Target, a lipoyl-binding domain-containing protein from Actinomycetes: MKKTQTLEALAGGDAAQAVVTAWFKNEGDTVAAGEVLLEVEAEKSASEIESAHDGILSRIVAVVGDEVEIGDAIAEFEVSE

Starting antibody Fv: VH: EVQLVESGAEVKKPGASVKVSCKASGYTFTEYHIHWVRQAPGQRLEWMGWIHTLVSLTKYSQKFQDRVTITRDTSASTAYMELSSLRSEDTAIYYCARSLGERREGGIGKSSNALAYWGQGTLVTVSS VL: QSALTQPASVSGSPGQSITISCTGTSSDVGYGDSVSWFQQHPGKAPKLMLYDVSKRPSGVSSRFSGSKSGNTASLTISGLQAEDEADYYCSSSDSDNKHVFGGGTKLTVL

Predicted structure:
């Protein structure tokens, strides 16, 4: 079953967008909910984004260097039913 | 109006370095990538690298990564490309370009290789 | 990274349609939908004609269209006009968000 994770919040409260600065997992990796997946940076803050799912990280939607806003898709997962 | 204005033509000797500037106006400088692309006379376009100006994050072409440095000065809304250890084959027009920045369908960020805005090009001549 | 493969030249008569191919790998053209096409007239900077495979920026004629299948993208120009005579380049980002241009195609309009 496919699940999509979106960017839900940024440190600093009101940042409009951020840049993906690092990924700590690869496509195909098994991840647990709460594991750190990536880092994003807004103008004055950085946030580590944790997995919302237990499963396989099947697609990195927002790659390093991409601009992202709250609501943007960042990852896809294959999860058990 | 989005504009990118590059520094003037340069003549260099082999072994020297060159630093080309790209002054941006008409938009928020920190929201977009600036790319550097070169074209030798009669040759194809070659991508050299990009910088995302918000955080000075860079990616370089493998061909140039040992000799190119891309930087920016946000207070001057200016990006720079420095190419070191110049050779005669580095004779080319060097362009800066900004991505279109239009969001992709489905909320998947902006297209980073949709290079809609280009500088006028800077001719760098490397001669002995 | 090797240049994306384009034919060196194509030609057509006014009013005809032509197609230019751009072949890469599963790591670039085949990886995502980040293919762009550029038109370049002599002495000028490139002009963006298509992005994200098939999208046209504002001000670009609907005669320009794009598609992709697997590792090959295509630019189609319908209703050829004399001003379409130019060099055409494709580009793609790869899985590491590095970029690559094609080798270029010279379009001649008879």
């Amino acid at each position: 079953m496919k699940k999509t994770q979106t960017l839900e919040a940024l440190a600093g409260g009101d940042a409009a967008q951020a840049v993906v600065t690092a990924w700590f997992k690869n496509e195909g990796d098994t991840v647990a909910a709460g594991e750190v997946l990536l880092e994003v940076e807004a103008e004055k803050s950085a946030s580590e984004i944790e997995s919302a799912h237990d499963g396989i990280l099947s697609r990195i939607v927002a790659v390093v260097g991409d601009e992202v806003e709250i609501g943007d898709a960042i990852a896809e997962f294959e999860v058990s039913e | 109006e989005v504009q990118l204005v590059e520094s003037g033509a340069e003549v260099k000797k082999p072994g020297a370095s060159v630093k080309v500037s790209c002054k941006a106006s008409g938009y928020t400088f920190t929201e977009y990538h600036i790319h550097w692309v070169r074209q030798a006379p009669g040759q194809r376009l070659e991508w050299m690298g990009w910088i995302h100006t918000l955080v000075s994050l860079t990616k370089y072409s493998q061909k140039f990564q040992d000799r190119v440095t891309i930087t920016r000065d946000t207070s001057a809304s200016t990006a720079y490309m420095e190419l070191s250890s110049l050779r005669s084959e580095d004779t080319a027009i060097y362009y800066c370009a900004r991505s279109l920045g239009e969001r992709r369908e489905g909320g998947i960020g902006k297209s980073s290789n949709a290079l809609a805005y280009w500088g006028q090009g800077t001719l760098v001549t490397v001669s002995s | 990274q090797s240049a994306l493969t384009q034919p060196a030249s194509v030609s057509g008569s006014p009013g005809q349609s032509i197609t230019i191919s751009c072949t890469g790998t599963s790591s670039d053209v085949g990886y995502g939908d980040s293919v762009s096409w550029f038109q370049q007239h002599p002495g000028k900077a490139p002009k963006l004609m298509l992005y994200d495979v098939s999208k046209r920026p504002s001000g670009v004629s609907s005669r320009f269209s794009g598609s992709k299948s697997g590792n090959t993208a295509s630019l189609t120009i319908s209703g050829l006009q004399a001003e379409d005579e130019a060099d055409y380049y494709c580009s793609s980002s790869d899985s590491d968000n590095k970029h690559v241009f094609g080798g270029g195609t010279k379009l001649t309009v008879l």

The site was an acidic surface formed by strands and adjoining loops. It included E41, D66, E67, E69 and D72, with nonpolar patches at V19 and V61–V64. Antibody residues carry H: (heavy chain) or L: (light chain) and are numbered sequentially along each chain; target residues have no prefix. All structures and binding outcomes were computed, and none was measured. Each variant was built on, and compared with, the best design so far.

The first variant, H:R103→K, changed a CDR-H3 arginine that formed salt bridges with E69 and D72. It ranked lower and gave no reliable pose. Lysine keeps the charge, but perhaps could not span these carboxylates as the broad guanidinium group had.

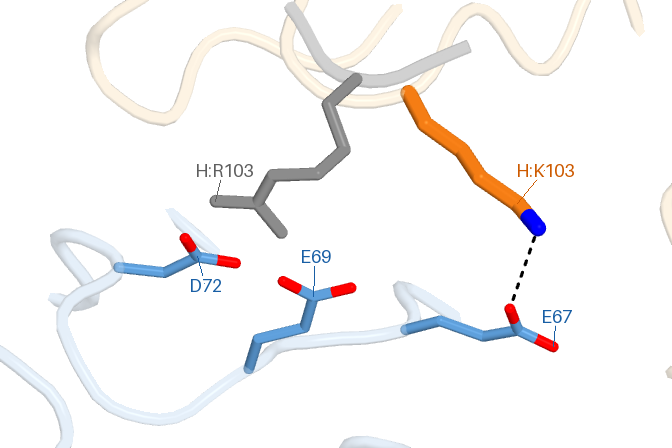
H:R103→K near E67, E69 and D72, with the old side chain gray, the new one orange and target residues blue. In every panel, a dashed line is a polar contact in that particular model; a bond that most other predictions lack is treated as absent in the text.

H:K110→Q replaced a CDR-H3 lysine that only grazed Q17 and E67. Computed binding went down sharply, and the complex could not be modelled with confidence. Such light contacts do not explain the drop, though the positive charge may have attracted the acidic surface from a distance.

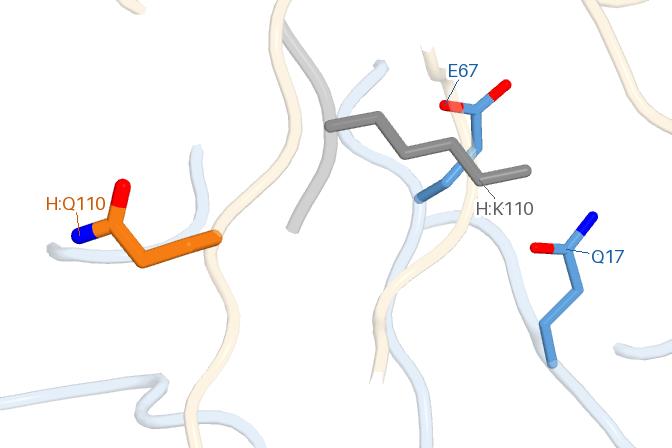
H:K110→Q near Q17 and E67, with the variant laid onto the earlier pose.

In CDR-H1, H:H33→A removed a histidine that hydrogen-bonded to the G65 backbone. This variant was predicted to bind better and was carried forward. Alanine merely brushed E67, but the H:E31 backbone gained a hydrogen bond to Q17, and H:K110 a salt bridge with D66. The smaller side chain may have let neighboring loops settle against the target.

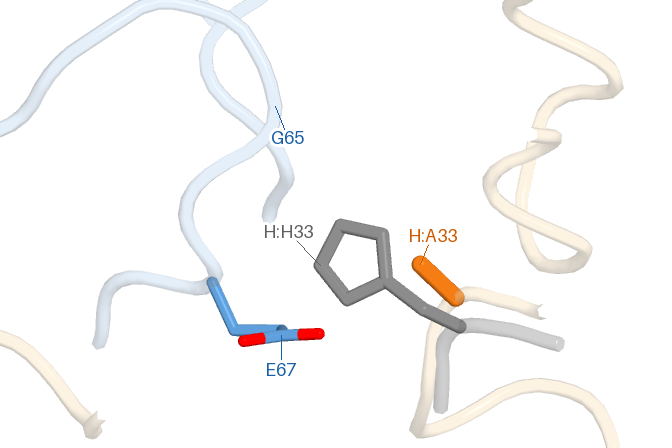
H:H33→A with G65 and E67.

L:N97→K altered a CDR-L3 asparagine hydrogen-bonded to D66 and the V64 backbone. The edit was computed to be unfavorable. Lysine lay against V63 and G65 and paired with D66, while H:K110 lost its own salt bridge there. The new charge seemingly displaced an existing interaction and sacrificed the amide's hydrogen bonds.

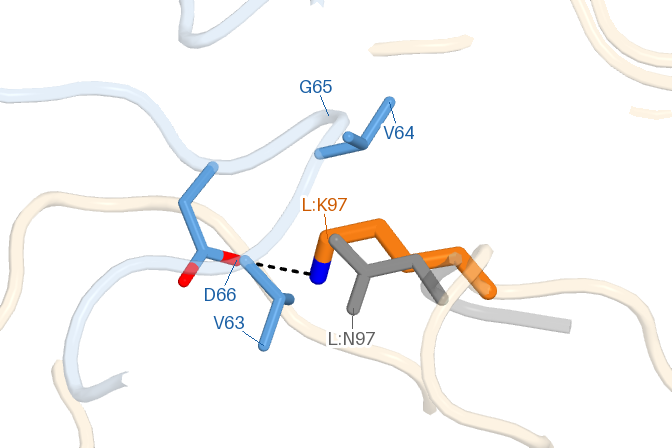
L:N97→K beside V63, V64, G65 and D66.

H:V55→T put a hydroxyl on a CDR-H2 residue that rested against E41. Computed binding was essentially unchanged, and valine stayed. Threonine contacted V19 and E41, its similar branched shape apparently serving equally well.

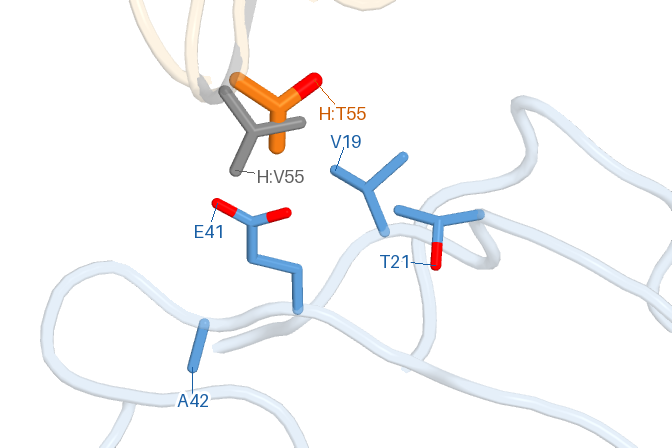
H:V55→T among V19, T21, E41 and A42.

H:W50→D exchanged the CDR-H2 tryptophan covering V64 and G65 for a small acid. The variant ranked far lower. Aspartate made no lasting contact, and new packing by H:V55 on V19 and L:N97 on V63 did not compensate. Glycine leaves the backbone exposed for a flat ring, so the edit probably removed a close fit while adding repulsive charge.

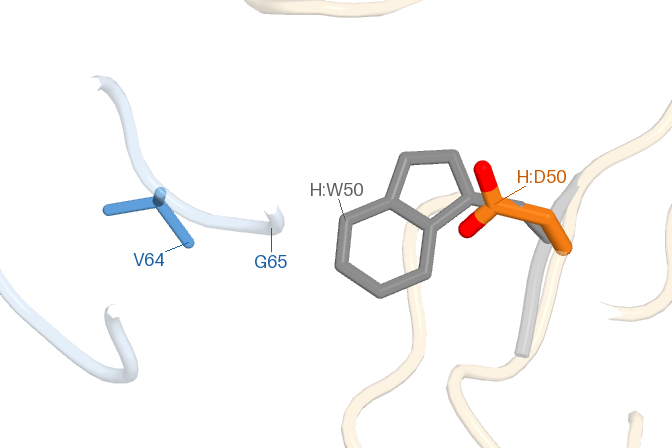
H:W50→D with V64 and G65.

H:G109→M and L:Y31→R were made together. The CDR-H3 glycine lightly touched D72 and A73, and the CDR-L1 tyrosine hydrogen-bonded to E27. The pair was predicted to bind worse. Methionine only skimmed V61 and D72, arginine hardly reached E27, and H:K110 lost its salt bridge with D66. Either reduced loop flexibility or the missing tyrosine bond could have been responsible.

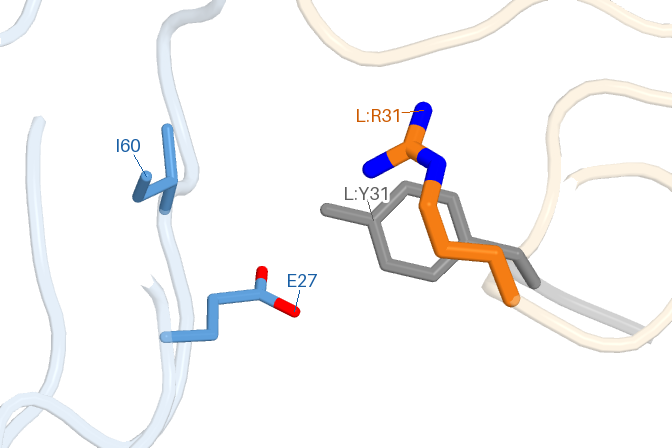
L:Y31→R near E27 and I60.

L:D96→L replaced a CDR-L3 aspartate in marginal contact with V64. The ranking hardly moved, and the edit was not kept. Leucine did pack against V64, but that nonpolar contact apparently added little.

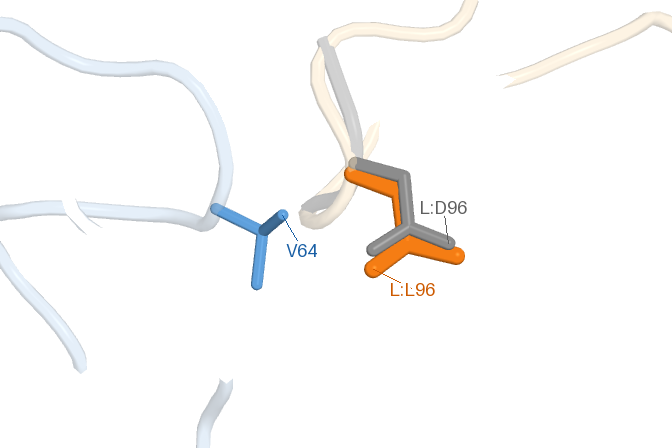
L:D96→L beside V64.

H:S111→F enlarged a CDR-H3 serine that hydrogen-bonded to E67. Computed binding went down. The ring lay against D66 and E67, where a bulky nonpolar group probably shielded the carboxylates from water without offering them a partner.

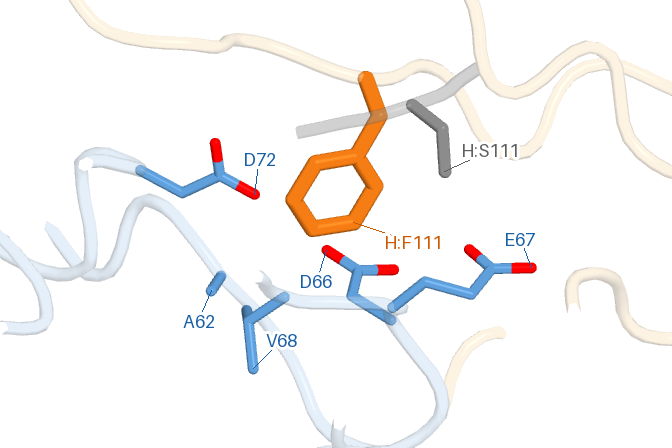
H:S111→F among A62, D66, E67, V68 and D72.

L:S95→Q and L:N97→L were combined in CDR-L3. The serine had a backbone-to-backbone hydrogen bond with V64, and the asparagine bonded to D66 and the V64 backbone. This variant was expected to be a weaker binder. Glutamine contacted V63, and leucine V63 and G65. Packing seemed a poor substitute for the hydrogen bonds, although the edits' effects could not be separated.

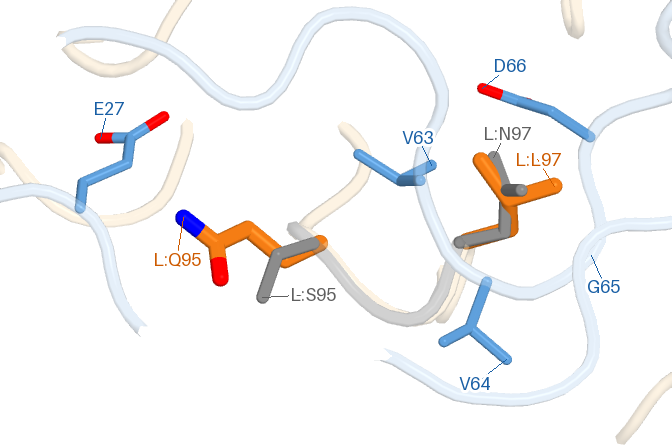
L:S95→Q and L:N97→L with E27 and V63–D66.

H:A33→F placed a ring where alanine had scarcely touched E67. It ranked lower. Phenylalanine pressed against E67 and H:V55 gained contact with V19, but H:E31 lost its bond to Q17 and H:L54 its packing on V19. As with histidine, bulk here probably shifted the surrounding loops.

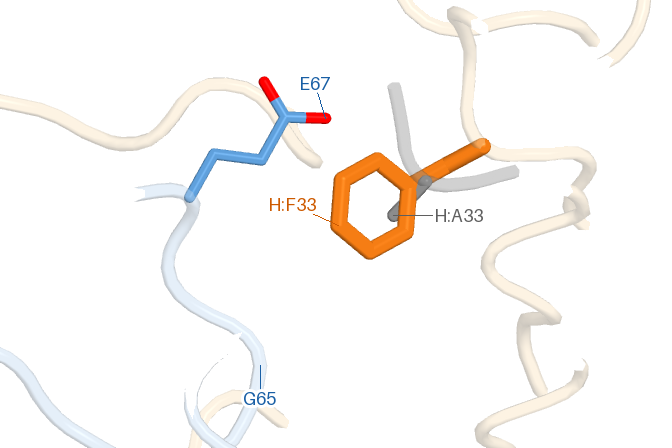
H:A33→F with G65 and E67.

H:E31→T changed the CDR-H1 glutamate whose backbone hydrogen-bonded to Q17. Computed binding went up, making this the best design so far. Threonine touched Q17 and E67 only lightly, so new contacts did not account for the gain. Removing a negative charge facing an acidic target was a plausible cause.

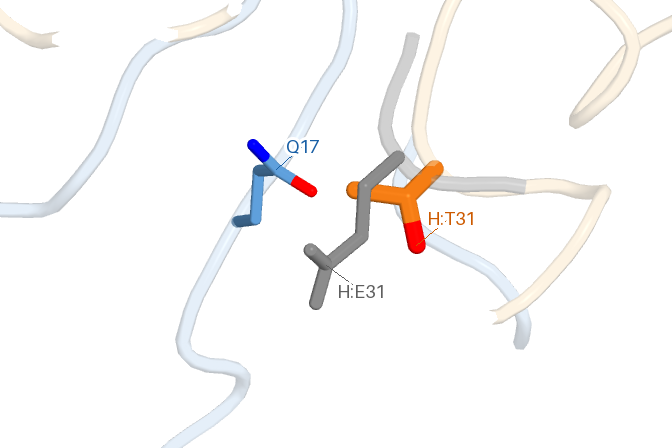
H:E31→T beside Q17.

H:S111→T was paired with L:S95→R. The heavy-chain serine hydrogen-bonded to the side chain and backbone of E67, while the light-chain serine at this stage just brushed V63 and V64. The variant was predicted to bind better, and both edits were carried forward. Threonine had no persistent contact, whereas arginine hydrogen-bonded to N26 and the K25 backbone, lay along V63 and paired its backbone with that of V64. CDR-H3 also rearranged: H:G107 made a backbone hydrogen bond with A73, H:K110 left V61 and D66 to bond with Q17 and E69, and H:R103 lost packing against E69. Arginine's reach and hydrogen-bond donors may have helped, but neither edit was tested alone.

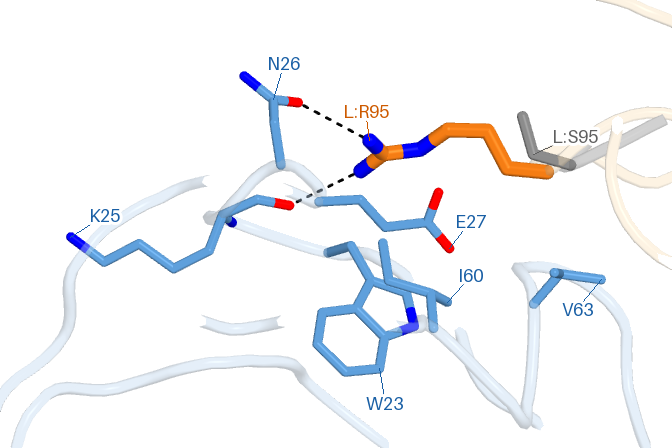
L:S95→R with W23, K25, N26, E27, I60 and V63.

H:K110→R modified the lysine now hydrogen-bonded to Q17 and salt-bridged to E69. Computed binding stayed about level, and lysine was retained. Arginine kept the E69 salt bridge without the Q17 bond. Together with the glutamine result, this suggested that charge was what mattered here.

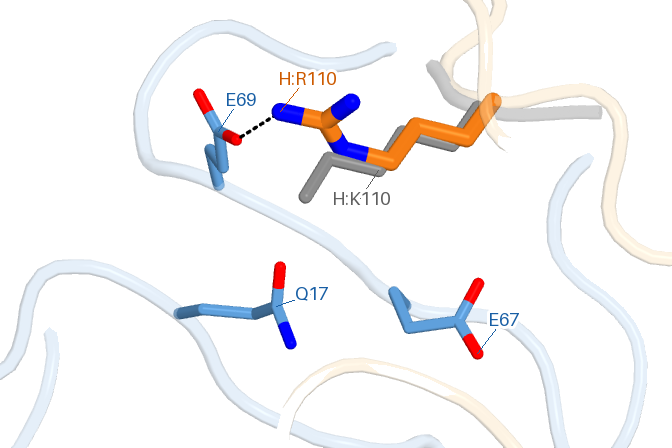
H:K110→R near Q17, E67 and E69.

H:A33→P substituted proline for the alanine that grazed E67. The edit was computed to be strongly unfavorable. Proline only brushed G65, H:H52 lost its packing against E67, and H:K110 lost its bonds to Q17 and E69. With a constrained backbone and no amide hydrogen, proline may have distorted the support for these loops.

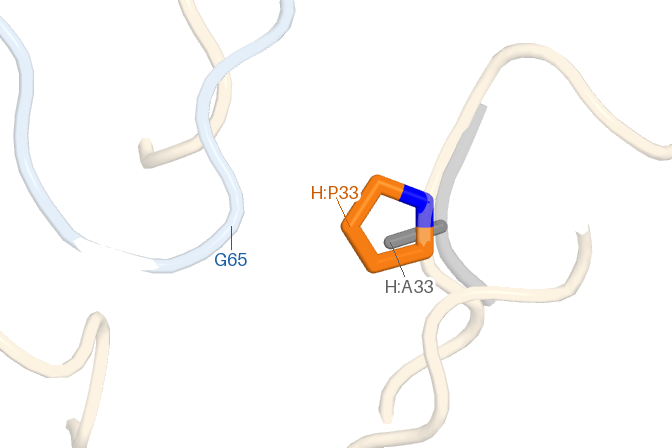
H:A33→P beside G65.

H:S99→T, at a CDR-H3 position with no regular target contact, was combined with H:K110→R, at the lysine bonded to Q17 and E69. The pair ranked about the same and was not adopted. Threonine lightly touched E67, arginine moved to a salt bridge with D66, and H:T111 hydrogen-bonded to E67. Meanwhile H:G107 let go of A73, and H:S112 of D66 and E67. The gains and losses apparently balanced.

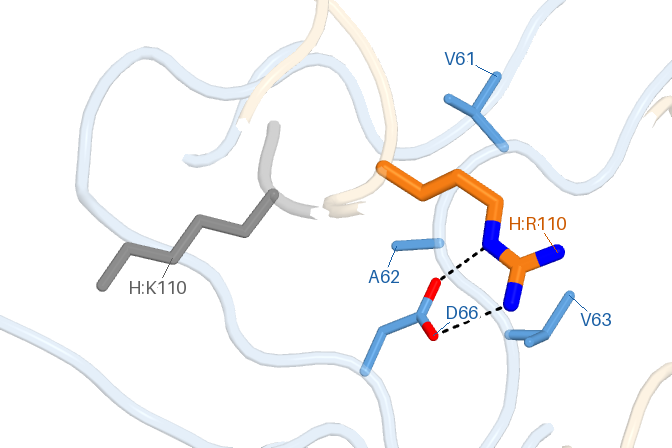
H:K110→R near V61, A62, V63 and D66, with the earlier binder laid onto the new pose.

H:H52→S shortened a CDR-H2 histidine that lay against V19 and E67 and hydrogen-bonded to the latter. The variant was expected to be a weaker binder. Serine hardly reached V19. The H:A33 backbone bonded to E67, H:L54 met A18 and H:K110 met D66, but the bonds from H:G107 to A73 and from H:K110 to Q17 and E69 disappeared. The imidazole had probably steadied the pose by combining packing with hydrogen bonding.

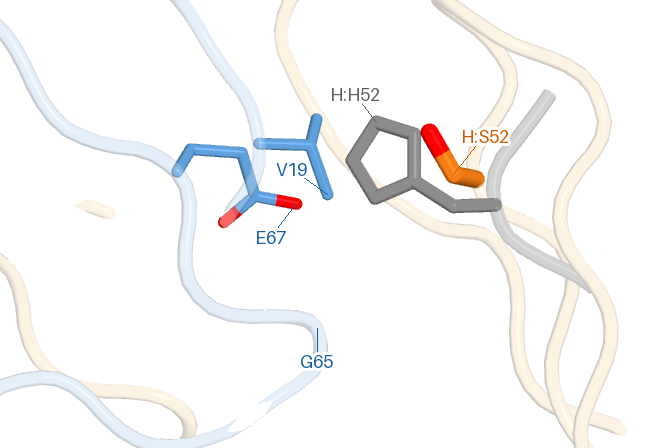
H:H52→S with V19, G65 and E67.

H:A33→P and H:K110→R together changed the alanine that skimmed E67 and the lysine bonded to Q17 and E69. Computed binding went down steeply. Proline stayed in faint contact with E67 and arginine kept the E69 salt bridge, but H:H52 lost its packing and H:S112 its hydrogen bond with E67. Proline was the likely cause, since it had ranked far lower alone while arginine alone had made little difference.

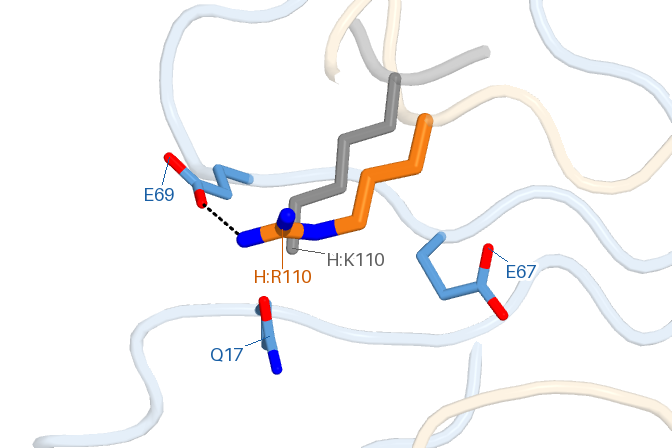
H:K110→R with Q17, E67 and E69.

The best design overall carried H:E31→T, H:H33→A, H:S111→T and L:S95→R. It ranked far higher than the start, and its interface was predicted with confidence.

Final Fv: VH: EVQLVESGAEVKKPGASVKVSCKASGYTFTTYAIHWVRQAPGQRLEWMGWIHTLVSLTKYSQKFQDRVTITRDTSASTAYMELSSLRSEDTAIYYCARSLGERREGGIGKTSNALAYWGQGTLVTVSS VL: QSALTQPASVSGSPGQSITISCTGTSSDVGYGDSVSWFQQHPGKAPKLMLYDVSKRPSGVSSRFSGSKSGNTASLTISGLQAEDEADYYCSSSDRDNKHVFGGGTKLTVL

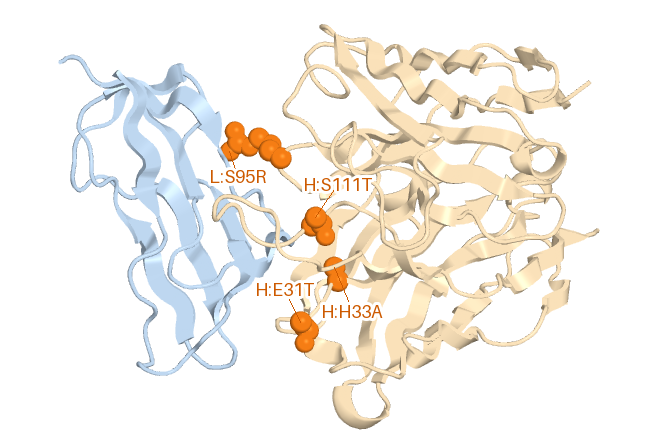
The whole final complex, with the target pale blue, the binder pale orange and side chains that differ from the start shown as orange spheres.

For this target, the predictions favored aromatic packing and hydrogen bonding along V64–E67, supported by well-placed positive charge. The interface rested on tryptophan at H:50 over V64 and G65, histidine at H:52 between V19 and E67, and asparagine at L:97 bonding to V64 and D66. Near the acidic residues, arginine was preferred at H:103, while lysine or arginine served at H:110. Alanine was favored at H:33, and neutral threonine over glutamate at H:31. Arginine at L:95, reaching K25 and N26, was favored in combination with threonine at H:111.

The predictions argued against rings at H:33, above all proline, and against an acid at H:50, a bulky nonpolar group at H:111 or loss of the charge at H:110. Adding positive charge or nonpolar packing was not enough in itself, and it tended to lower computed binding where it replaced an existing hydrogen bond.